Substitutions in a nanobody against a BppU N-terminal domain-containing protein

The surface this nanobody covers on its target, a bacterial BppU N-terminal domain-containing protein, is made of strands rich in hydrophobic side chains, bordered by more polar loops. Every structure and binding effect described here is computed rather than measured.

Target sequence: MAFTIDKDGNITLIQGDSGELVINGLPTDKNYSVYFAIQDENRNPIGSEIELDTNNSSSVIFTITGSLTNLLTVKKDDETATYYYGIKLCNKDDFMEDTLLIGNTQIGSLNTITVYPKKVEGI

Starting nanobody: QLQLVESGGGLVQAGGSLRLSCTASGSPNSYGWFRQGPGKEREFVAVILVKGDSTYYVDSVKGRFTISRDNAKNTLYLQMNSLKSEDTAVYYCAAFRITGLTIIMYWGKGTRVTVSS

Folding the sequences together gives this model.
Amino acid sequence: MAFTIDKDGNITLIQGDSGELVINGLPTDKNYSVYFAIQDENRNPIGSEIELDTNNSSSVIFTITGSLTNLLTVKKDDETATYYYGIKLCNKDDFMEDTLLIGNTQIGSLNTITVYPKKVEGI
Amino acid sequence: QLQLVESGGGLVQAGGSLRLSCTASGSPNSYGWFRQGPGKEREFVAVILVKGDSTYYVDSVKGRFTISRDNAKNTLYLQMNSLKSEDTAVYYCAAFRITGLTIIMYWGKGTRVTVSS
Repeated sequence: MAFTIDKDGNITLIQGDSGELVINGLPTDKNYSVYFAIQDENRNPIGSEIELDTNNSSSVIFTITGSLTNLLTVKKDDETATYYYGIKLCNKDDFMEDTLLIGNTQIGSLNTITVYPKKVEGI
Repeated sequence: QLQLVESGGGLVQAGGSLRLSCTASGSPNSYGWFRQGPGKEREFVAVILVKGDSTYYVDSVKGRFTISRDNAKNTLYLQMNSLKSEDTAVYYCAAFRITGLTIIMYWGKGTRVTVSS
């Protein structure tokens, strides 16, 4: 597993690898929704958003599956590909109360996912 | 642990201005302001992303509130102009940090803003 995140919030992974991302310190006064979503460089969504309910808990775990990260393709002959991600905290009844916890996929530059191609077996 | 201390709340007449401050004990990845009005749920107000200084606001405060920071002092500000009675709330500073595969949110204790009509 080579899924890592640096101190600036940028993710590095090998295509197809899975990982977990823990969010702590969430507000506990109600049930919130948290979302993880990936976009490509043209702001097209990649795969489905991961949506979790907090259930008044201060902590959630996003499981970022290999089936999702397999969608993060790297062009033949490129060493890497760059994608973008964001994490939002939402009040379930108010779409305009979205809070950007980390990243802003609309700007496309704040939080990246650097993807290395899947390793070829036998080398 | 990141500690956040808010100040600058108080009583103000509608149409007036206040400036809130939040001092952090270290450098977070982003800061923001949330508020909780009487009998209401906590809601987002504004955020600034430390890398790149991008800002975002809830629609009800756009053009009236300005979020900013002083990096040397680890201090976040919220300039609130043209205040309305609807802005009456406890204002919370919130921040997050990243450690390994963990994102940790931190909250201040809040500062009360009362807007009288």

Residues are numbered sequentially along each chain, not by an antibody scheme. In the starting design, the binder's third hypervariable loop lies alongside a target strand, with binder L101, I103 and M105 forming backbone hydrogen bonds to target V22 and N24. Further off, binder F34 and F44 rest on target T99, and binder E41 forms a salt bridge with target K30. Each mutant is made from and compared with the best design so far, called the reference.

Does I103F leave binding unchanged? No, predicted binding goes up. The binder's isoleucine sits against target L21, I23 and I102. Phenylalanine keeps those contacts and the backbone hydrogen bonds, and also reaches target I5, Y85 and I87, so the larger ring probably fills this hydrophobic patch more fully. This mutant becomes the reference.

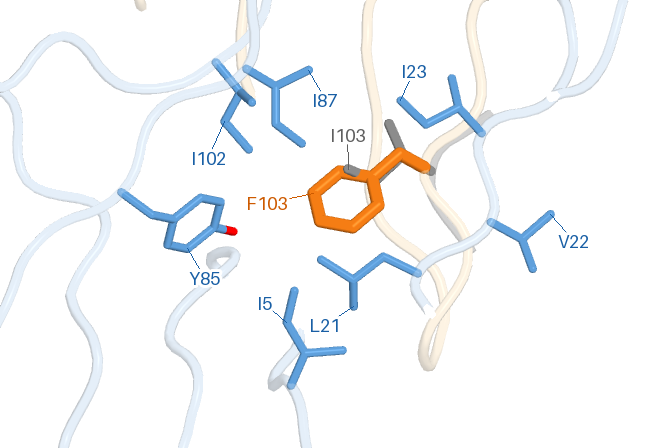
I103F, with the old side chain gray, the new one orange, and target residues including I5, L21, I23 and Y85 blue. Throughout, dashed lines are the polar contacts of just the one model drawn; the discussion ignores those that don't recur across predictions.

Is K51S+F103I positive, negative or null for affinity? Negative, by prediction. Binder position 51 trades contact with target L110 for a hydrogen bond to target S109, while the side chain at 103 retreats to target L21 and I23, and the binder shifts. Lost hydrophobic contact is a plausible cause, though the substitutions cannot be separated.

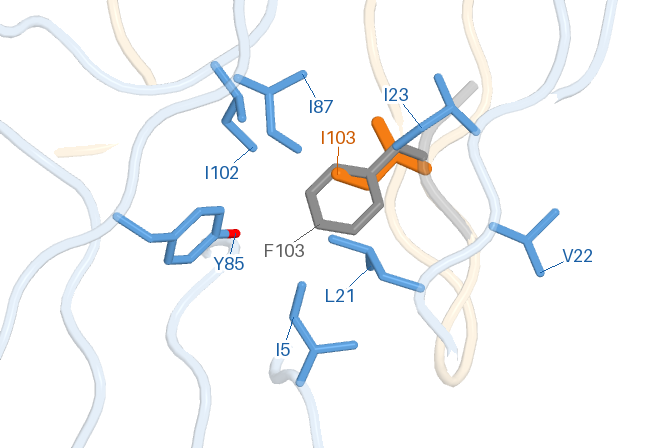
F103I among target I5, L21, I23, Y85, I87 and I102.

May I ask whether S30K+Y56R+I104R is bad news for binding? Yes, it is predicted to be very bad news. In the reference, binder S30 hydrogen-bonds to the backbone of target L101, binder Y56 lies on target L100, and binder I104 grazes target N24. The mutant cannot be placed reliably. Three long, positive side chains may be hard to accommodate, but there are no new contacts to confirm it.

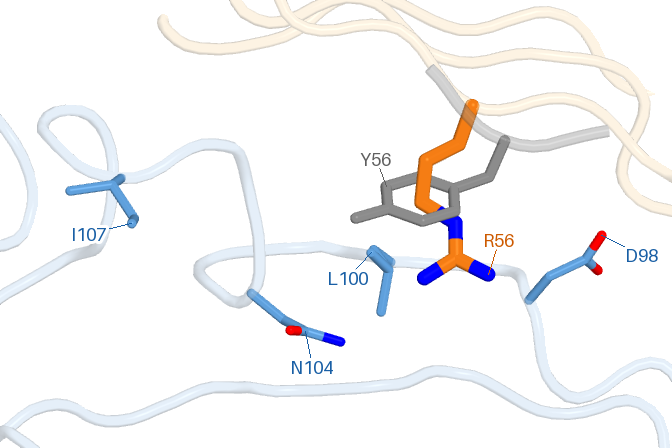
Y56R near target D98, L100, N104 and I107.

Does the S30K+I98L+F103W mutant still hold onto the target as well as the reference? No, it is expected to hold on far less well. Binder I98 and F103 both lean on target I5 and I102 beforehand, and no dependable bound arrangement emerges afterward. Tryptophan may crowd that shared patch, but S30K, present in the previous mutant too, is also a suspect.

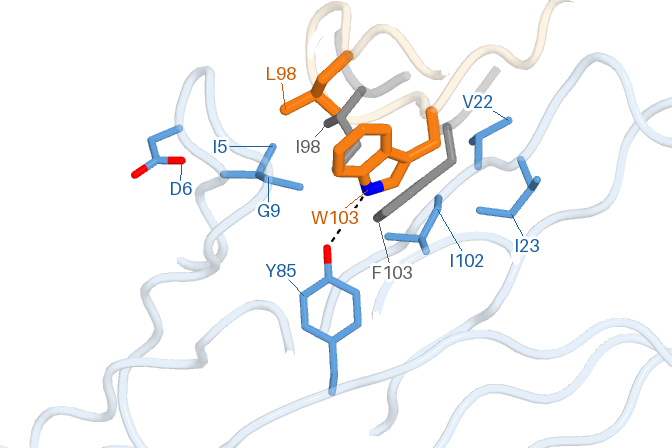
F103W and I98L with target I5, G9, I23, Y85 and I102.

Does Y56P+F103N leave binding unchanged? No, computed binding falls steeply, and the binder's position becomes uncertain. Proline removes the ring that covers target L100 and can distort a strand, while asparagine offers a polar amide to the hydrophobic patch around target L21 and I23. Either could account for the loss.

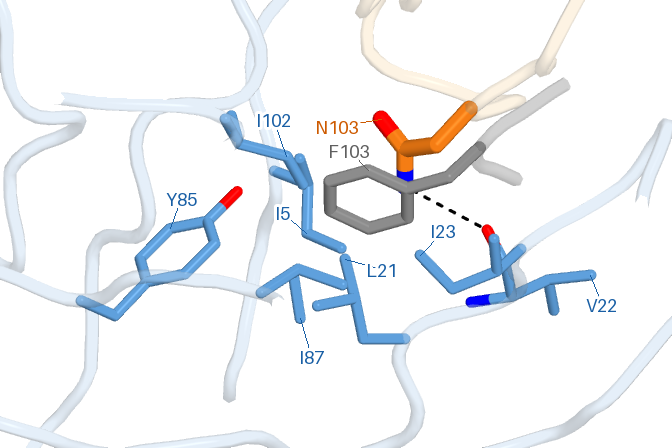
F103N with target I5, L21, I23, Y85 and I87.

How does T102I rate for affinity: positive, negative or null? Null, most likely, as the prediction is about the same. Binder T102 lies across target V22 and N24, which isoleucine only brushes. Side chains alternate sides along a strand, so this one probably faces away from the patch holding binder F103, which may explain the tolerance. The reference keeps threonine.

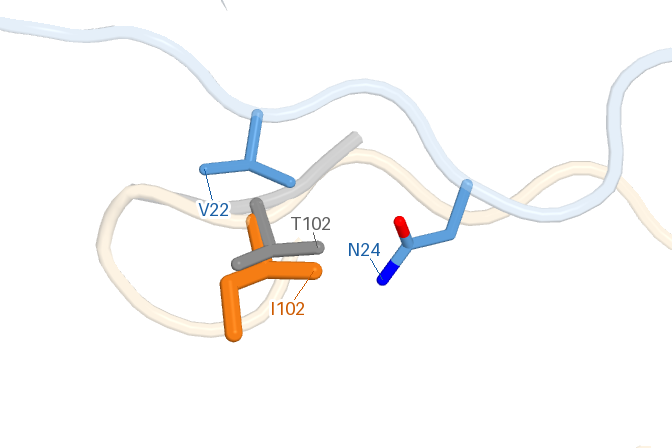
T102I beside target V22 and N24.

Is S54Y+I104D bad news for binding? No, it is predicted to be good news. Binder S54 hardly reaches target I107, whereas tyrosine settles against target Q106. At binder position 104, aspartate turns a glancing contact with target N24 into a hydrogen bond, a natural pairing of carboxylate and amide. Either gain could be responsible, and both substitutions pass into the new reference.

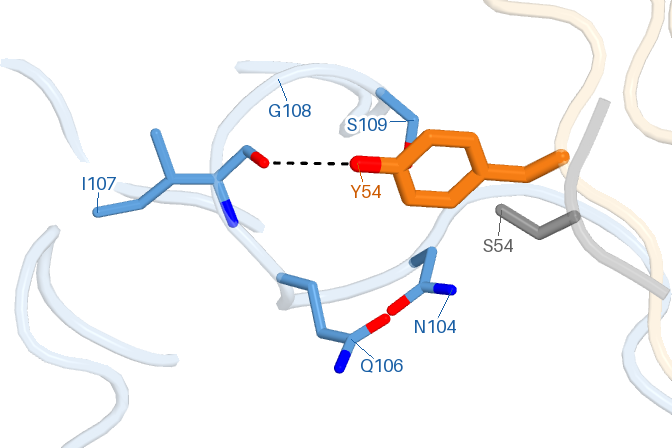
S54Y near target N104, Q106, I107 and S109.

Does the L49N mutant hold on as well as the reference? No, its modelled grip is weaker. Binder L49 lightly touches target L101, I102 and G103, while asparagine lies against target L110. The binder shifts, and its E41 moves its packing from target K30 to N91. These contacts do not clearly explain the decline.

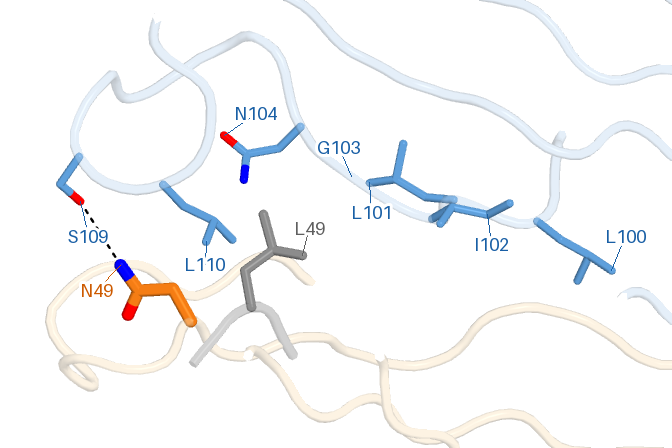
L49N with target L101, I102, G103 and L110.

Does T102V+F103I leave binding unchanged? No, predicted binding goes down. Valine at binder position 102 makes firmer contact with target V22, but isoleucine at 103 gives up the ring's reach to target I5 and I87. The backbone hydrogen bonds at 103 survive, so the cost in this setting may lie in side-chain packing.

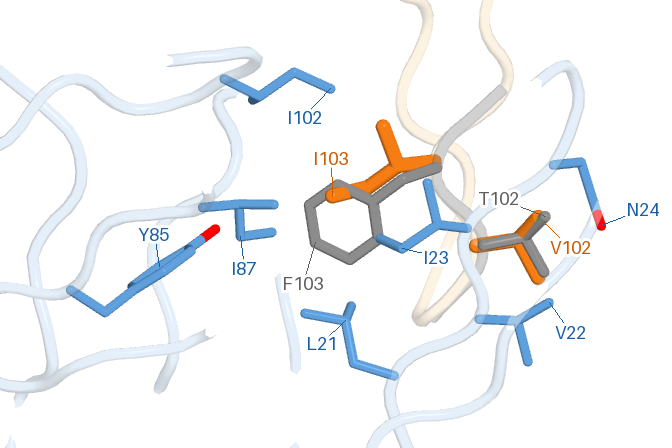
F103I and T102V with target L21, V22, I23, N24 and I87.

Would T102K+D104L rate as positive, negative or null for affinity? Strongly negative, by computation. Lysine at binder position 102 only skims target V22 and N24, much as threonine does. Leucine at 104 touches target N24 but cannot keep aspartate's hydrogen bond. That lost bond is the clearest change, although the shift toward positive charge may also matter.

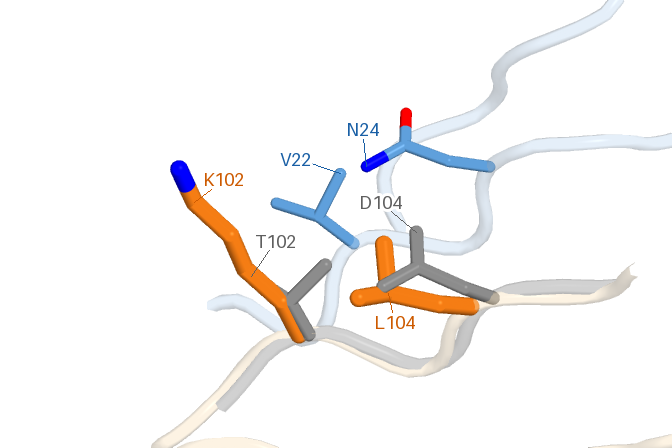
T102K and D104L beside target V22 and N24.

May I ask whether N29H+M105Q is bad news for binding? Yes, very bad news in the prediction, with no trustworthy placement of the binder. In the reference, binder N29 hydrogen-bonds to the backbone of target K7, and binder M105 rests on target G25 and L101. Histidine may fail to reproduce the bond, or glutamine may be too polar for methionine's niche.

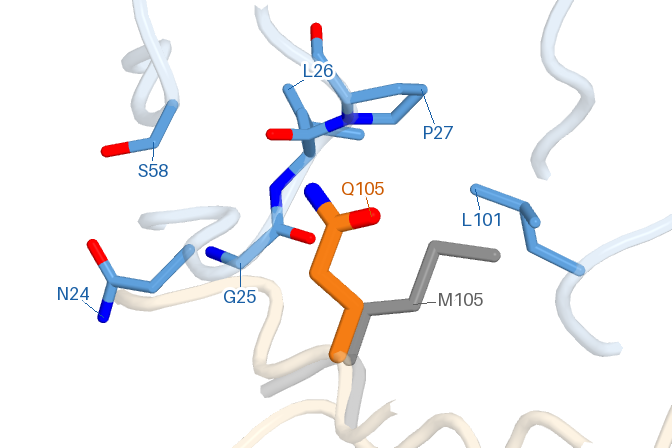
M105Q, laid onto the reference's pose, with target N24, G25, L26, P27 and L101.

Does the L101Y mutant still hold on as well as before? Yes, about as well, according to the prediction. Tyrosine retains the binder leucine's contacts with target F3, T4 and I5 and its backbone pairing with target V22. It adds a hydrogen bond to the backbone of target F3, which perhaps only repays the bonds lost to water. Leucine stays in the reference.

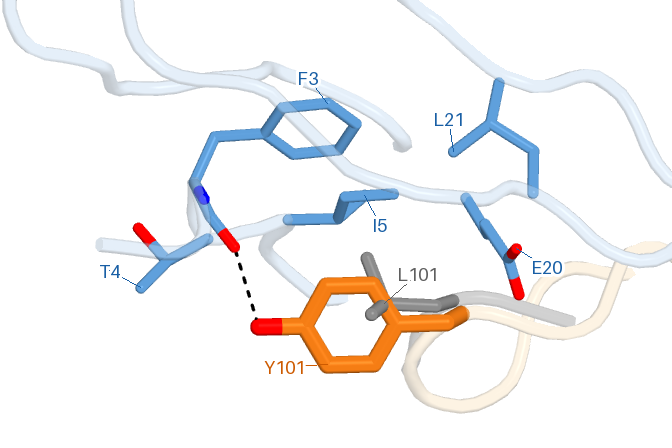
L101Y with target F3, T4, I5 and E20.

Does K51Y leave binding unchanged? No, modelled binding goes down. Binder K51 is at the fringe of target D8 and N10, and tyrosine keeps only a faint contact with D8. Lysine's attraction to that aspartate could be useful without close packing, which would also fit the earlier decline with K51S+F103I.

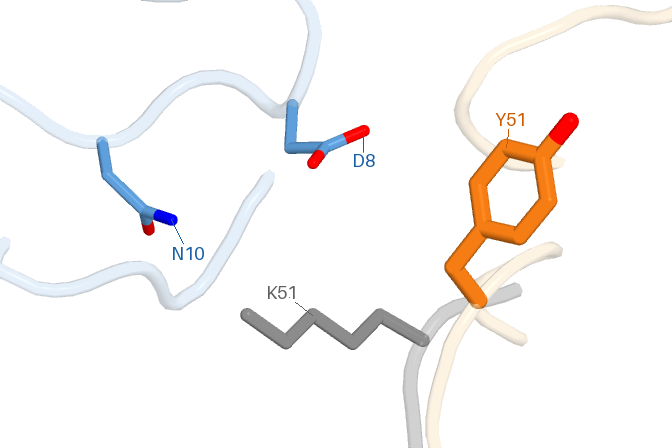
K51Y near target D8 and N10.

Is Y54S+F103I+M105I positive, negative or null for affinity? Positive, by prediction, and this mutant becomes the reference. Each changed side chain actually loses contact: binder position 54 with target Q106, 103 with target I5 and I87, and 105 with target L101. However, the backbone pairing holds and the binder shifts, bringing its N29 against target K7 and its E41 into a hydrogen bond with target N91.

Isoleucine favors strand geometry, so at 105 it may support a seating that suits the smaller residue at 103, but no mutant tests it alone. With binder positions 54 and 103 back to their starting residues, the reference now carries I104D+M105I.

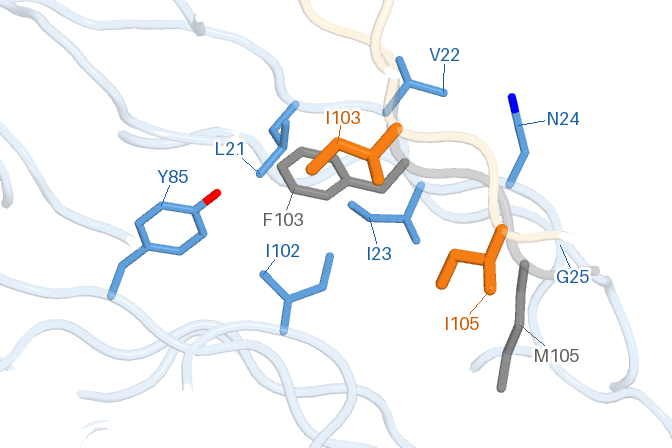
F103I and M105I with target L21, I23, N24, G25 and I102.

Is G100H+I103V+I105L bad news for binding? Yes, it is computed to be very bad news, and the bound arrangement is unresolved. Histidine adds bulk where binder G100 just grazes target I5, valine shortens the side chain facing target L21 and I23, and leucine changes the branching over target G25. Any of these might unsettle the loop.

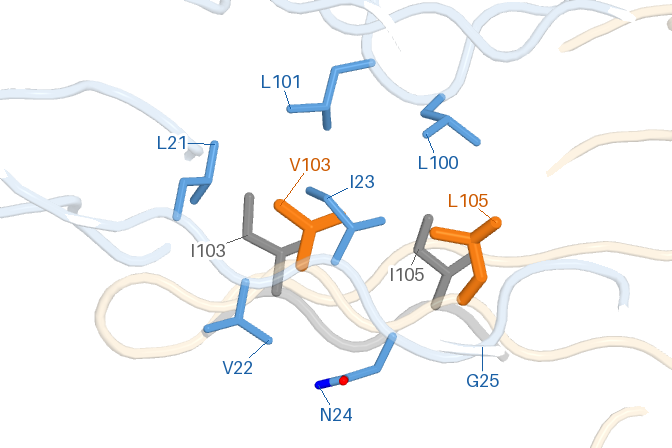
I103V and I105L with target L21, V22, I23, N24 and G25.

Does the L49N+T102V mutant hold on as well as the reference? Yes, and it is predicted to hold even better, so both substitutions are kept. Binder position 49 leaves target L110 for a light touch on D8, while valine at 102 maintains contact with target V22. Binder V50 now meets target K7 and D8, and binder F44 meets target L100, so the benefit may be indirect. L49N alone lowers predicted binding in an earlier reference, suggesting that context matters.

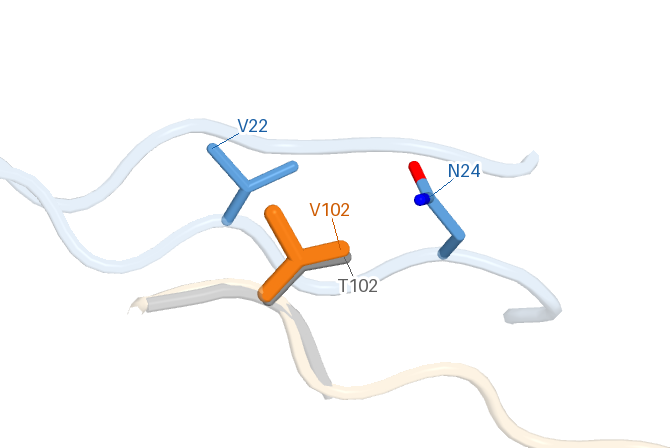
T102V beside target V22 and N24.

Does V50I+Y56T+D104L leave binding unchanged? No, predicted binding drops sharply. Binder position 50 loses its close fit against target K7 and D8 and its backbone hydrogen bond to D8. Threonine at 56 sits on target N104, replacing tyrosine's loose, broader contacts, and leucine at 104 again forfeits the hydrogen bond to target N24. Binder E41 also loses its salt bridge to target K30 and its contacts with target N91, so the damage may have several sources.

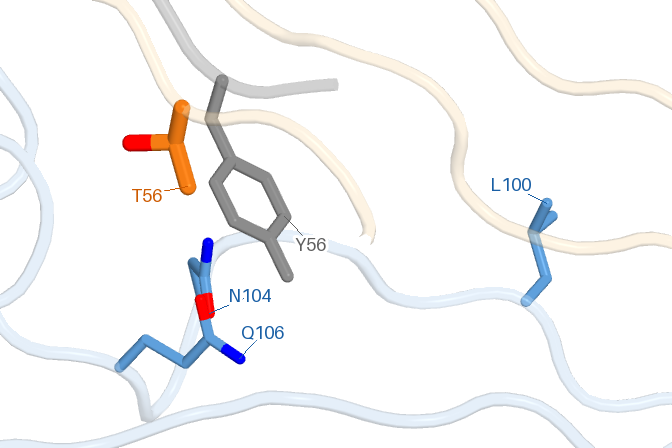
Y56T near target L100, N104 and Q106.

The best design overall carries L49N+T102V+I104D+M105I. It is predicted to bind far better than the starting nanobody, and its interface is modelled with confidence.

Final nanobody: QLQLVESGGGLVQAGGSLRLSCTASGSPNSYGWFRQGPGKEREFVAVINVKGDSTYYVDSVKGRFTISRDNAKNTLYLQMNSLKSEDTAVYYCAAFRITGLVIDIYWGKGTRVTVSS

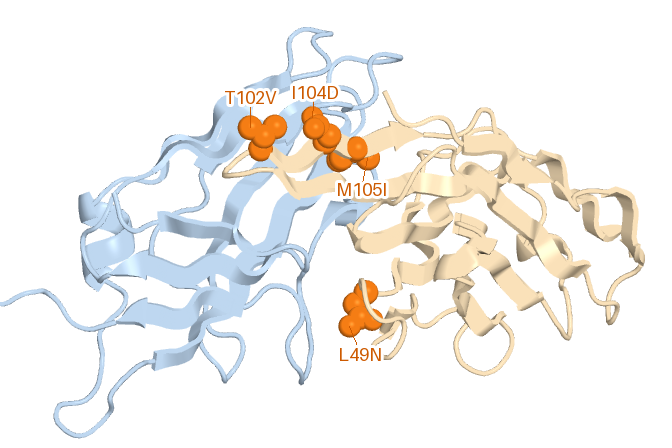
The whole final complex, with the target pale blue, the binder pale orange, and side chains that differ from the start as orange spheres.

The predictions favor a binder that pairs its backbone at 101, 103 and 105 with target V22 and N24 and presents hydrophobic side chains there. Leucine or tyrosine suits 101, isoleucine or phenylalanine suits 103 depending on the surrounding sequence, and the best design has isoleucine at 105. Between them, 102 accepts threonine, valine or isoleucine, while 104 appears to prefer an aspartate that hydrogen-bonds to target N24. Around this core, the favored design sets binder F34, F44 and F96 against the target strand from T99 to I102, binder E41 against target K30 and N91, and binder V50 against target K7 and D8.

The predictions argue against replacing binder K51 with tyrosine. They also disfavor combinations containing lysine at binder position 30, polar amides at 103 or 105, tryptophan or valine at 103, leucine or arginine at 104, or the loss of Y56, although none of these is tested alone.